Biochemist: The target is a bacterial 3-dehydroquinate dehydratase, with this sequence: MHIKIINGANLNFLGIREPHIYGNTSLVDLENTISEHANKTQTDVSFFQSNVEGEIINCIQECYHQKIDGIIINPGAFTHYSYAISDAIKSVAIPIVEVHISNIYTREEFRRHSVTANACVGAITGLGMAGYILALDYFKLM

The starting nanobody, numbered sequentially like the target, is: EVQLVESGGGVVQPGGSLRLSCVASRIDVEYAAMAWYRQTPGNQRDWLATIMGKDIRHYADSVKGRFTVSRDNAKNTVYLQMNSLRPEDTALYYCRDDVLEYWGQGTLVTVSS

The two are predicted to dock like this:
């Protein structure tokens, strides 16, 4: 089973403020943590991050061509306004789980709305970086 | 390290105007959900305005029509134009990346005669 992890805009700067706990980059540390968990559960993972909406769309479509079994996506700010990413998710017959590090339901009404999650099989919000691990485990239970 | 640095606060008379700036480092404000908040002593930080996407802007009812959020992607800077200021607008004003949850240090605005 091969799962693609996609992180959207500015998520390459995730968690840099705490280098004494997690080293110099938390996205790389997150990816290492996900990879270690995937190895224990005999799951292959690959990673992609972009600030560019069109590159995220191309990545989703490439997952279809590569016959990727599932996608975990954190769209960042695109969550709230990118109908193009939502359309890309709808266009591939791949189960996609949306992840948010923070709890979007504690926010203003327009921030509680995800235009991309409507196209996903489910969403995990507010559980920090553990949300990625939980989403990976979801695919193992399918 | 992501840093958000607010400036432009000061003392102004009722009915006056101020323009706040927030310079971001490391992140690209063009692709962010950037927001302004304010806080009075003993209270929670109140959301005021957010800018995201091409030019999607949202405002709290308390400031709609008086405050305008904007940005300059070339300078990686977000602005809050505050018009028709009132004494109840006196607060510490914060810039925030709402997705990554990084806060600036704040800039003080005082509206008094």
């Amino acid at each position: 089973m091969h799962i693609k992890i996609i992180n959207g805009a500015n998520l390459n700067f995730l968690g840099i403020r705490e280098p004494h706990i997690y080293g110099n980059t938390s996205l790389v540390d997150l990816e290492n943590t996900i990879s270690e968990h995937a190895n224990k559960t005999q799951t292959d993972v690959s990673f992609f991050q972009s600030n560019v909406e069109g590159e995220i769309i191309n990545c989703i479509q490439e997952c279809y061509h590569q016959k990727i079994d599932g996608i975990i996506i954190n769209p960042g700010a695109f969550t709230h306004y990118s109908y193009a990413i939502s359309d890309a998710i709808k266009s591939v017959a791949i189960p996609i789980v949306e992840v948010h590090i923070s709890n979007i339901y504690t926010r203003e009404e327009f921030r509680r709305h995800s235009v991309t999650a409507n196209a996903c099989v489910g969403a995990i919000t507010g559980l920090g970086m553990a949300g990625y691990i939980l989403a990976l485990d979801y695919f193992k239970l399918m | 390290e992501v840093q958000l640095v607010e400036s432009g606060g000061g003392v102004v008379q009722p009915g006056g105007s101020l323009r706040l700036s927030c310079v971001a480092s490391r992140i690209d404000v063009e692709y962010a959900a950037m927001a302004w908040y304010r806080q009075t002593p003993g209270n929670q930080r109140d959301w005021l305005a957010t800018i995201m996407g091409k030019d999607i802007r949202h405002y709290a009812d308390s400031v709609k029509g008086r405050f305008t959020v904007s940005r300059d992607n070339a300078k990686n800077t977000v602005y809050l134009q505050m018009n028709s200021l009132r004494p109840e607008d006196t607060a510490l004003y914060y810039c925030r990346d709402d997705v990554l949850e990084y806060w600036g240090q704040g800039t003080l605005v005082t509206v008094s005669s």

Structural biologist: Every structure and binding outcome here is a computer prediction, not a measurement.

Biochemist: What happens to binding with Y to F at position 31, in the binder's CDR1?

Structural biologist: It likely drops sharply. The tyrosine rests against target N51, and with phenylalanine the binder can't be placed reliably. Only a hydroxyl is removed, and it has no evident hydrogen bond, so the contacts don't explain the drop.

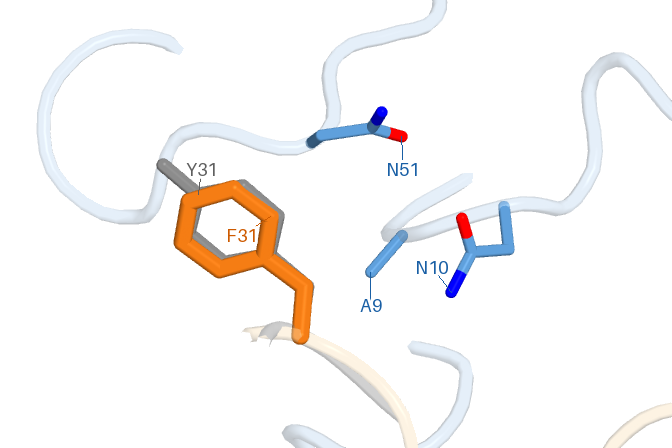
Y to F at position 31 is overlaid on the earlier pose, with the old side chain gray, the new one orange, and target A9, N10 and N51 blue. Dashes in these pictures mark polar contacts in a single prediction; a bond that most other predictions lack is treated as absent in the text.

Biochemist: Does I to S at position 56, in CDR2, reduce affinity?

Structural biologist: Yes, predicted affinity falls a long way. Isoleucine lies against target Y81, while the serine variant has no dependable pose. A small polar side chain probably leaves that aromatic ring poorly covered.

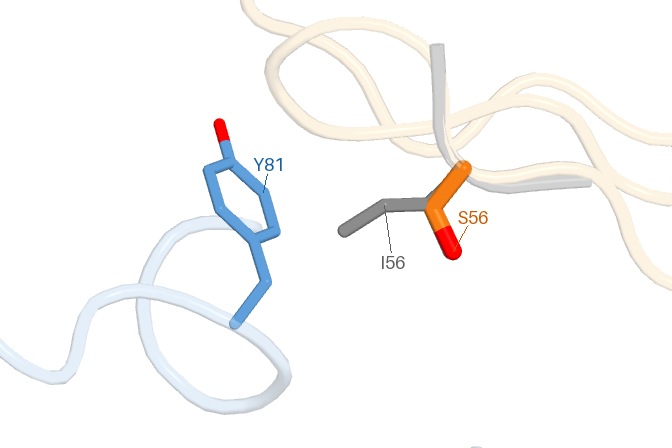
I to S at position 56 is overlaid on the earlier pose beside target Y81.

Biochemist: Does I to Y at position 27, in CDR1, make a better binder?

Structural biologist: No, a worse one is predicted. Isoleucine fits against target N10 and F13, and with tyrosine the placement becomes uncertain. The long, flat ring may not fit where a compact branched side chain does.

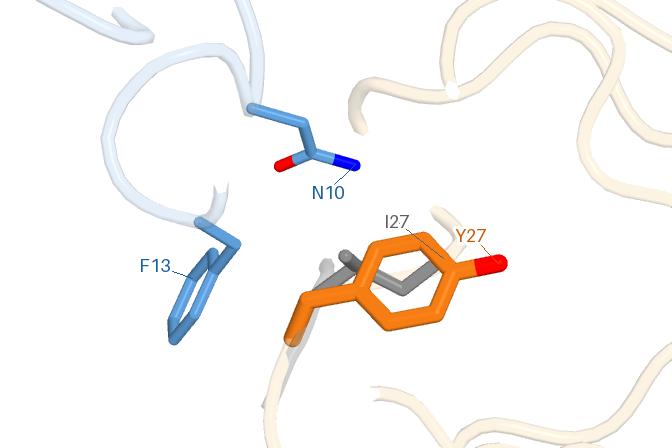
I to Y at position 27 is shown with target N10 and F13.

Biochemist: Is a variant with D to K at position 28 and K to Y at position 54 worth synthesizing for tighter binding?

Structural biologist: Yes, it is predicted to bind better, and both edits enter the working design. In CDR1, residue 28 keeps its hydrogen bond to target N10, which uses the binder's backbone and so can survive the charge reversal. In CDR2, K54 has no consistent contact, whereas Y54 hydrogen-bonds to target E53 and leans on target Y81. Binder R96 also loses a like-charge approach to target R107. The tyrosine's contacts are a plausible cause, but the edits come together, so neither can take the credit.

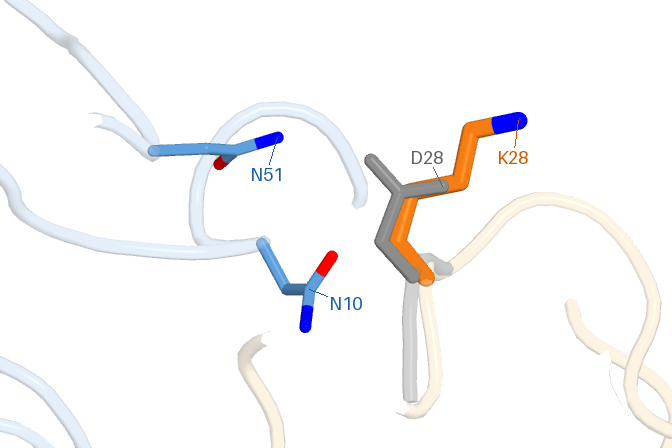
D to K at position 28 is shown with target N10 and N51.

Biochemist: What affinity change is expected for L to F at position 100, in CDR3?

Structural biologist: A decrease. Leucine touches target N10 and L14; phenylalanine touches F13 and L14, and the whole binder shifts. Binder Y37 and T50 gain hydrogen bonds to target E108, and binder D98 gains one to the backbone of target A77 while moving away from E108. However, binder I27 leaves target F13, and D98 stops lying against target R111. The ring seems to disturb the fit more than the new bonds can repay.

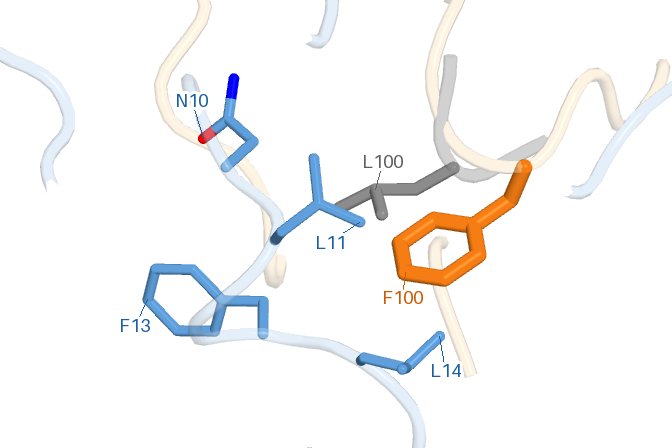
L to F at position 100 is shown with target N10, L11, F13 and L14.

Biochemist: What does Y to V at position 54 do to binding?

Structural biologist: It likely weakens it greatly, leaving no trustworthy pose. Valine can't replace the tyrosine's hydrogen bond to target E53, and is probably too short to cover Y81.

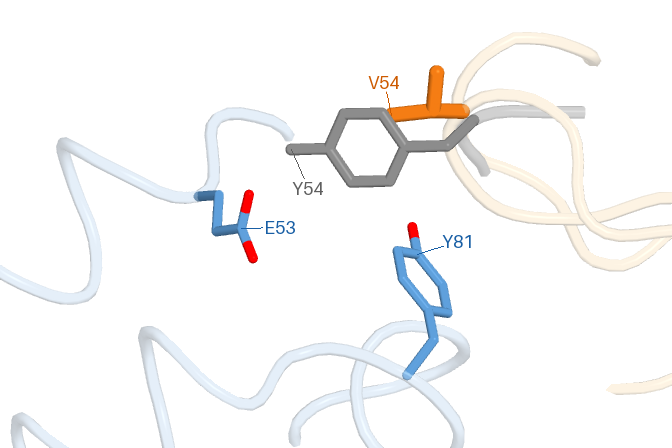
Y to V at position 54 is overlaid on the earlier pose near target E53 and Y81.

Biochemist: Does V to E at position 99, in CDR3, cost affinity?

Structural biologist: No, predicted affinity holds about steady. Glutamate keeps valine's contacts with target G76 and A77 and adds a salt bridge to target R111. Meanwhile binder D98 loses its close fit against R111, and binder R96 again approaches the like-charged target R107. These changes may cancel, and the working design keeps valine.

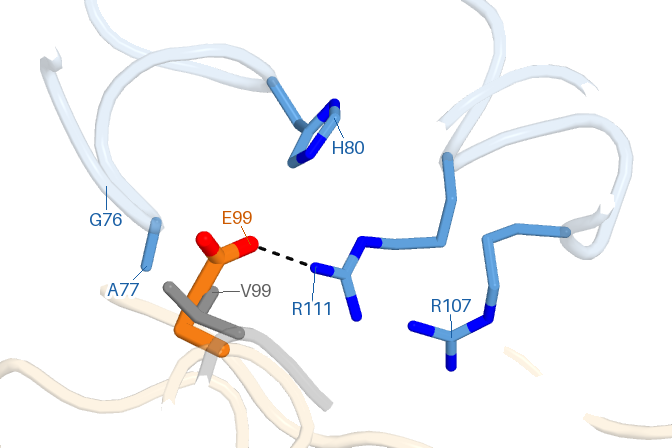
V to E at position 99 is shown with target G76, A77, H80, R107 and R111.

Biochemist: Does E to I at position 101, also in CDR3, improve the binder?

Structural biologist: No, it is predicted to be much worse, with no clear placement. Glutamate only grazes target S102, which doesn't account for such a loss. Its charge or its influence on the loop's shape may matter.

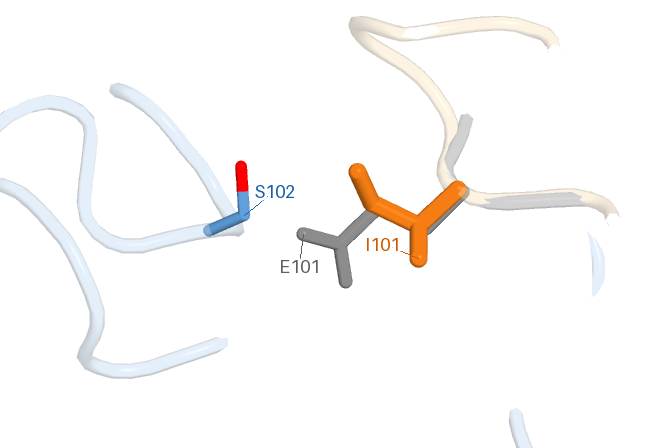
E to I at position 101 is overlaid on the earlier pose beside target S102.

Biochemist: Would A to N at position 33, in CDR1, be worth making?

Structural biologist: No, it probably binds far worse, and its pose is unresolved. Alanine just brushes target A77 and R111. An amide there might be partly buried without suitable hydrogen-bond partners.

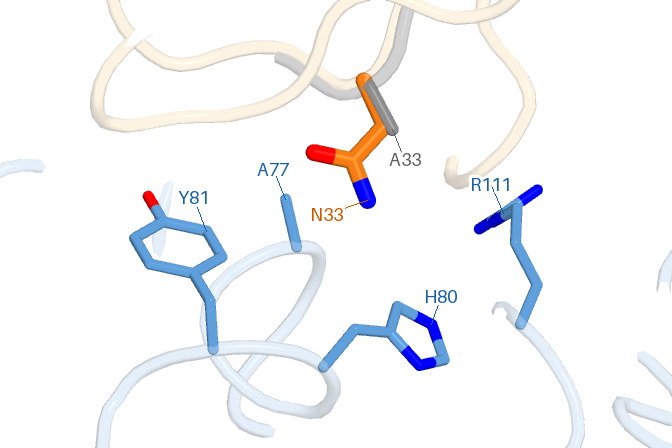
A to N at position 33 is overlaid on the earlier pose among target A77, H80, Y81 and R111.

Biochemist: What change is expected from A to G at position 33 together with Y to G at position 54?

Structural biologist: A large decrease in predicted affinity, without a reliable pose. The edits remove the methyl near target A77 and R111 and the tyrosine that meets target E53 and Y81. Glycines may also loosen both loops, but I can't divide the blame.

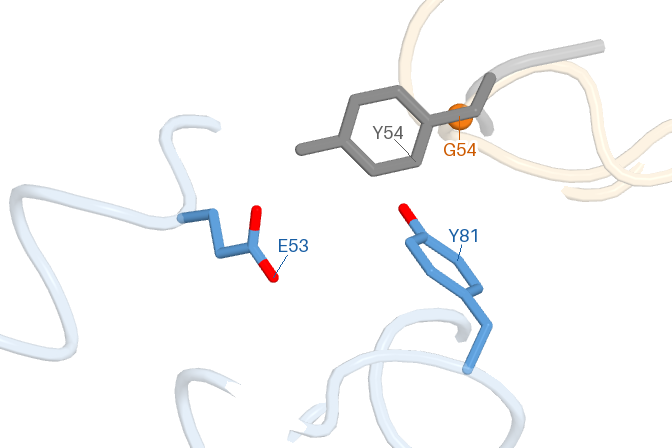
Y to G at position 54 is shown with target E53 and Y81.

Biochemist: What happens with Y to D at position 54?

Structural biologist: Binding likely falls steeply, and the model can't settle on a placement. Aspartate gives up the ring against target Y81 and would put a negative charge near target E53. Together with the valine result, this suggests that the working design leans heavily on its tyrosine.

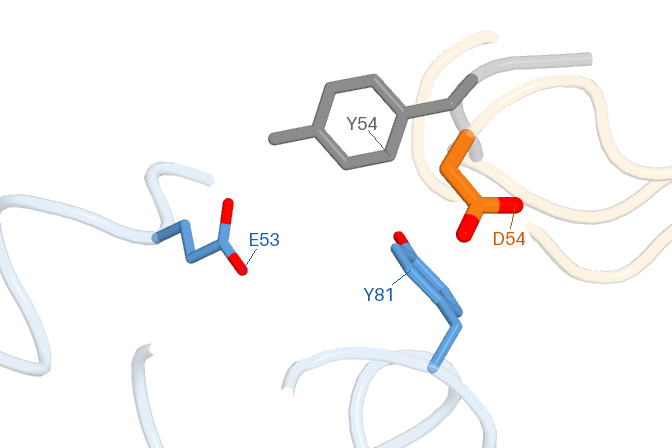
Y to D at position 54 is overlaid on the earlier pose near target E53 and Y81.

Biochemist: Does Y to F at position 31 reduce affinity now that the working design carries K28 and Y54?

Structural biologist: No, predicted affinity is about the same, and tyrosine is retained. Both rings rest against target N51, so the hydroxyl looks dispensable here. The same edit fares badly in the starting design, whose interface may simply be more fragile.

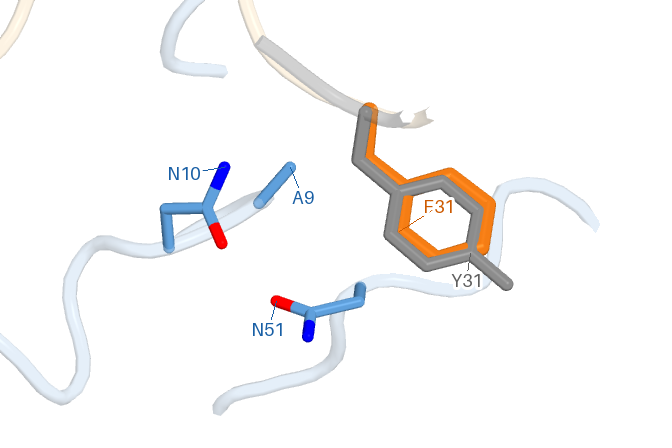
Y to F at position 31 is shown with target A9, N10 and N51.

Biochemist: Does H to L at position 58, in CDR2, give a better binder?

Structural biologist: No, a weaker one is expected. Both side chains touch target F110, so the contacts alone don't say why. Histidine's flat ring may suit that aromatic neighbor better.

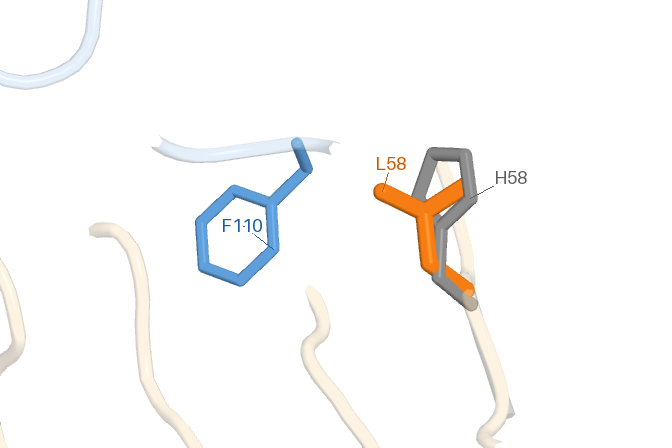
H to L at position 58 is shown with target F110.

Biochemist: Is V to L at position 99 worth synthesizing?

Structural biologist: No, it probably binds much worse. Leucine keeps target G76 but trades A77 for L11. Further along the loop, binder L100 loses target L14, and binder Y102 loses its hydrogen bond to the backbone of target G15. Since glutamate is tolerated, length alone is an unlikely cause; leucine's forked tip may nudge CDR3 out of place.

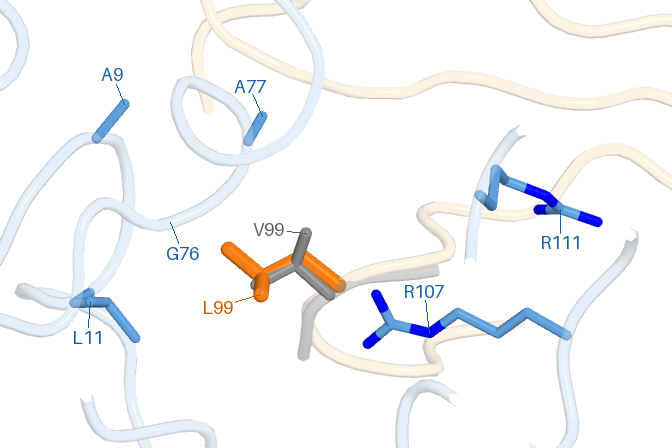
V to L at position 99 is shown with target A9, L11, G76, A77, R107 and R111.

Biochemist: What is the expected affinity change for A to L at position 33?

Structural biologist: An increase, so L33 joins the working design. Where alanine hardly reaches target A77 and R111, leucine sits against both and against H80, although binder D98 no longer nestles against R111. Leucine seems to fill spare room with nonpolar surface, which the similarly sized but polar asparagine can't supply.

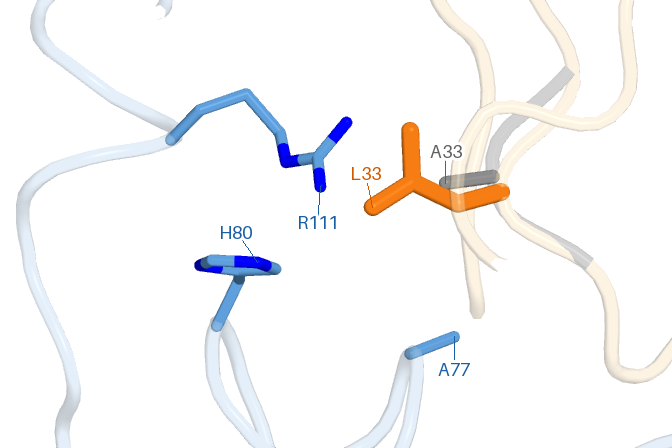
A to L at position 33 is shown with target A77, H80 and R111.

Biochemist: What happens to binding with Y to V at position 31?

Structural biologist: It likely goes up, and the edit is kept. In the working design, tyrosine touches target A9 and N51. Valine keeps A9, gives up N51, meets target F78 and makes a backbone hydrogen bond with target Y81, while binder Y102 loses a hydrogen bond to the backbone of target I16. The smaller side chain may let CDR1 settle closer than either ring allows.

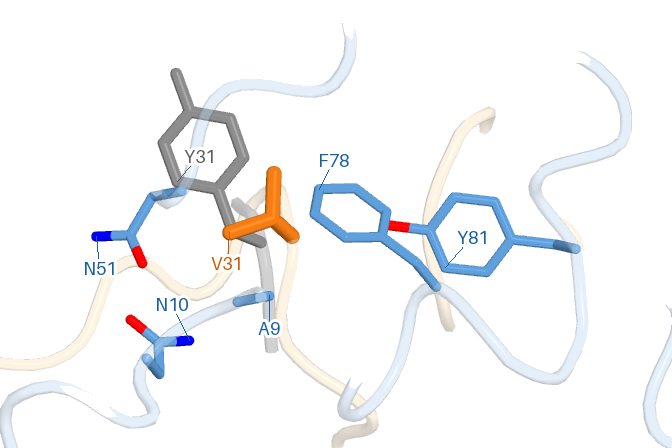
Y to V at position 31 is shown with target A9, N10, N51, F78 and Y81.

Biochemist: Which design is best overall?

Structural biologist: That one, with K28, V31, L33 and Y54. It is predicted to bind far better than the start, with a confidently modelled interface. Its sequence is: EVQLVESGGGVVQPGGSLRLSCVASRIKVEVALMAWYRQTPGNQRDWLATIMGYDIRHYADSVKGRFTVSRDNAKNTVYLQMNSLRPEDTALYYCRDDVLEYWGQGTLVTVSS

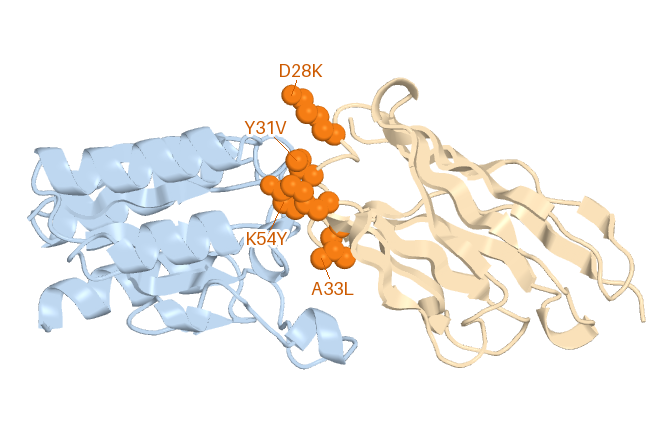
The final complex shows the target in pale blue and the binder in pale orange, with side chains that differ from the start as orange spheres.

Biochemist: What does this target want from a binder?

Structural biologist: The predictions favor well-fitted nonpolar side chains, supported by a few polar links. Around target N10 to L14, they favor branched aliphatic residues at binder positions 27 and 100. Binder V2 and R26 help cover target F13, and hydrogen bonds run from the backbone of binder residue 28 to target N10 and from binder Y102 to the target backbone at F13 and G15.

Around target H80 and Y81, they favor a small hydrophobic valine at binder position 31, a larger leucine at 33, isoleucine at 56, and a tyrosine at 54 that also reaches target E53. Binder M52 spans this patch and target F110, which also meets binder W47, T50 and H58, with histidine preferred over leucine. Binder D98 forms salt bridges with target R107 and R111, and position 99 accepts valine or glutamate against target G76 and A77. Binder E101 is best kept, though the reason is unclear.

The predictions argue against aromatic rings at binder positions 27 and 100, small polar residues at 33 and 56, short side chains at 54, leucine at 99 and isoleucine at 101. They also suggest that an added salt bridge or hydrogen bond may bring no gain when the surrounding fit suffers.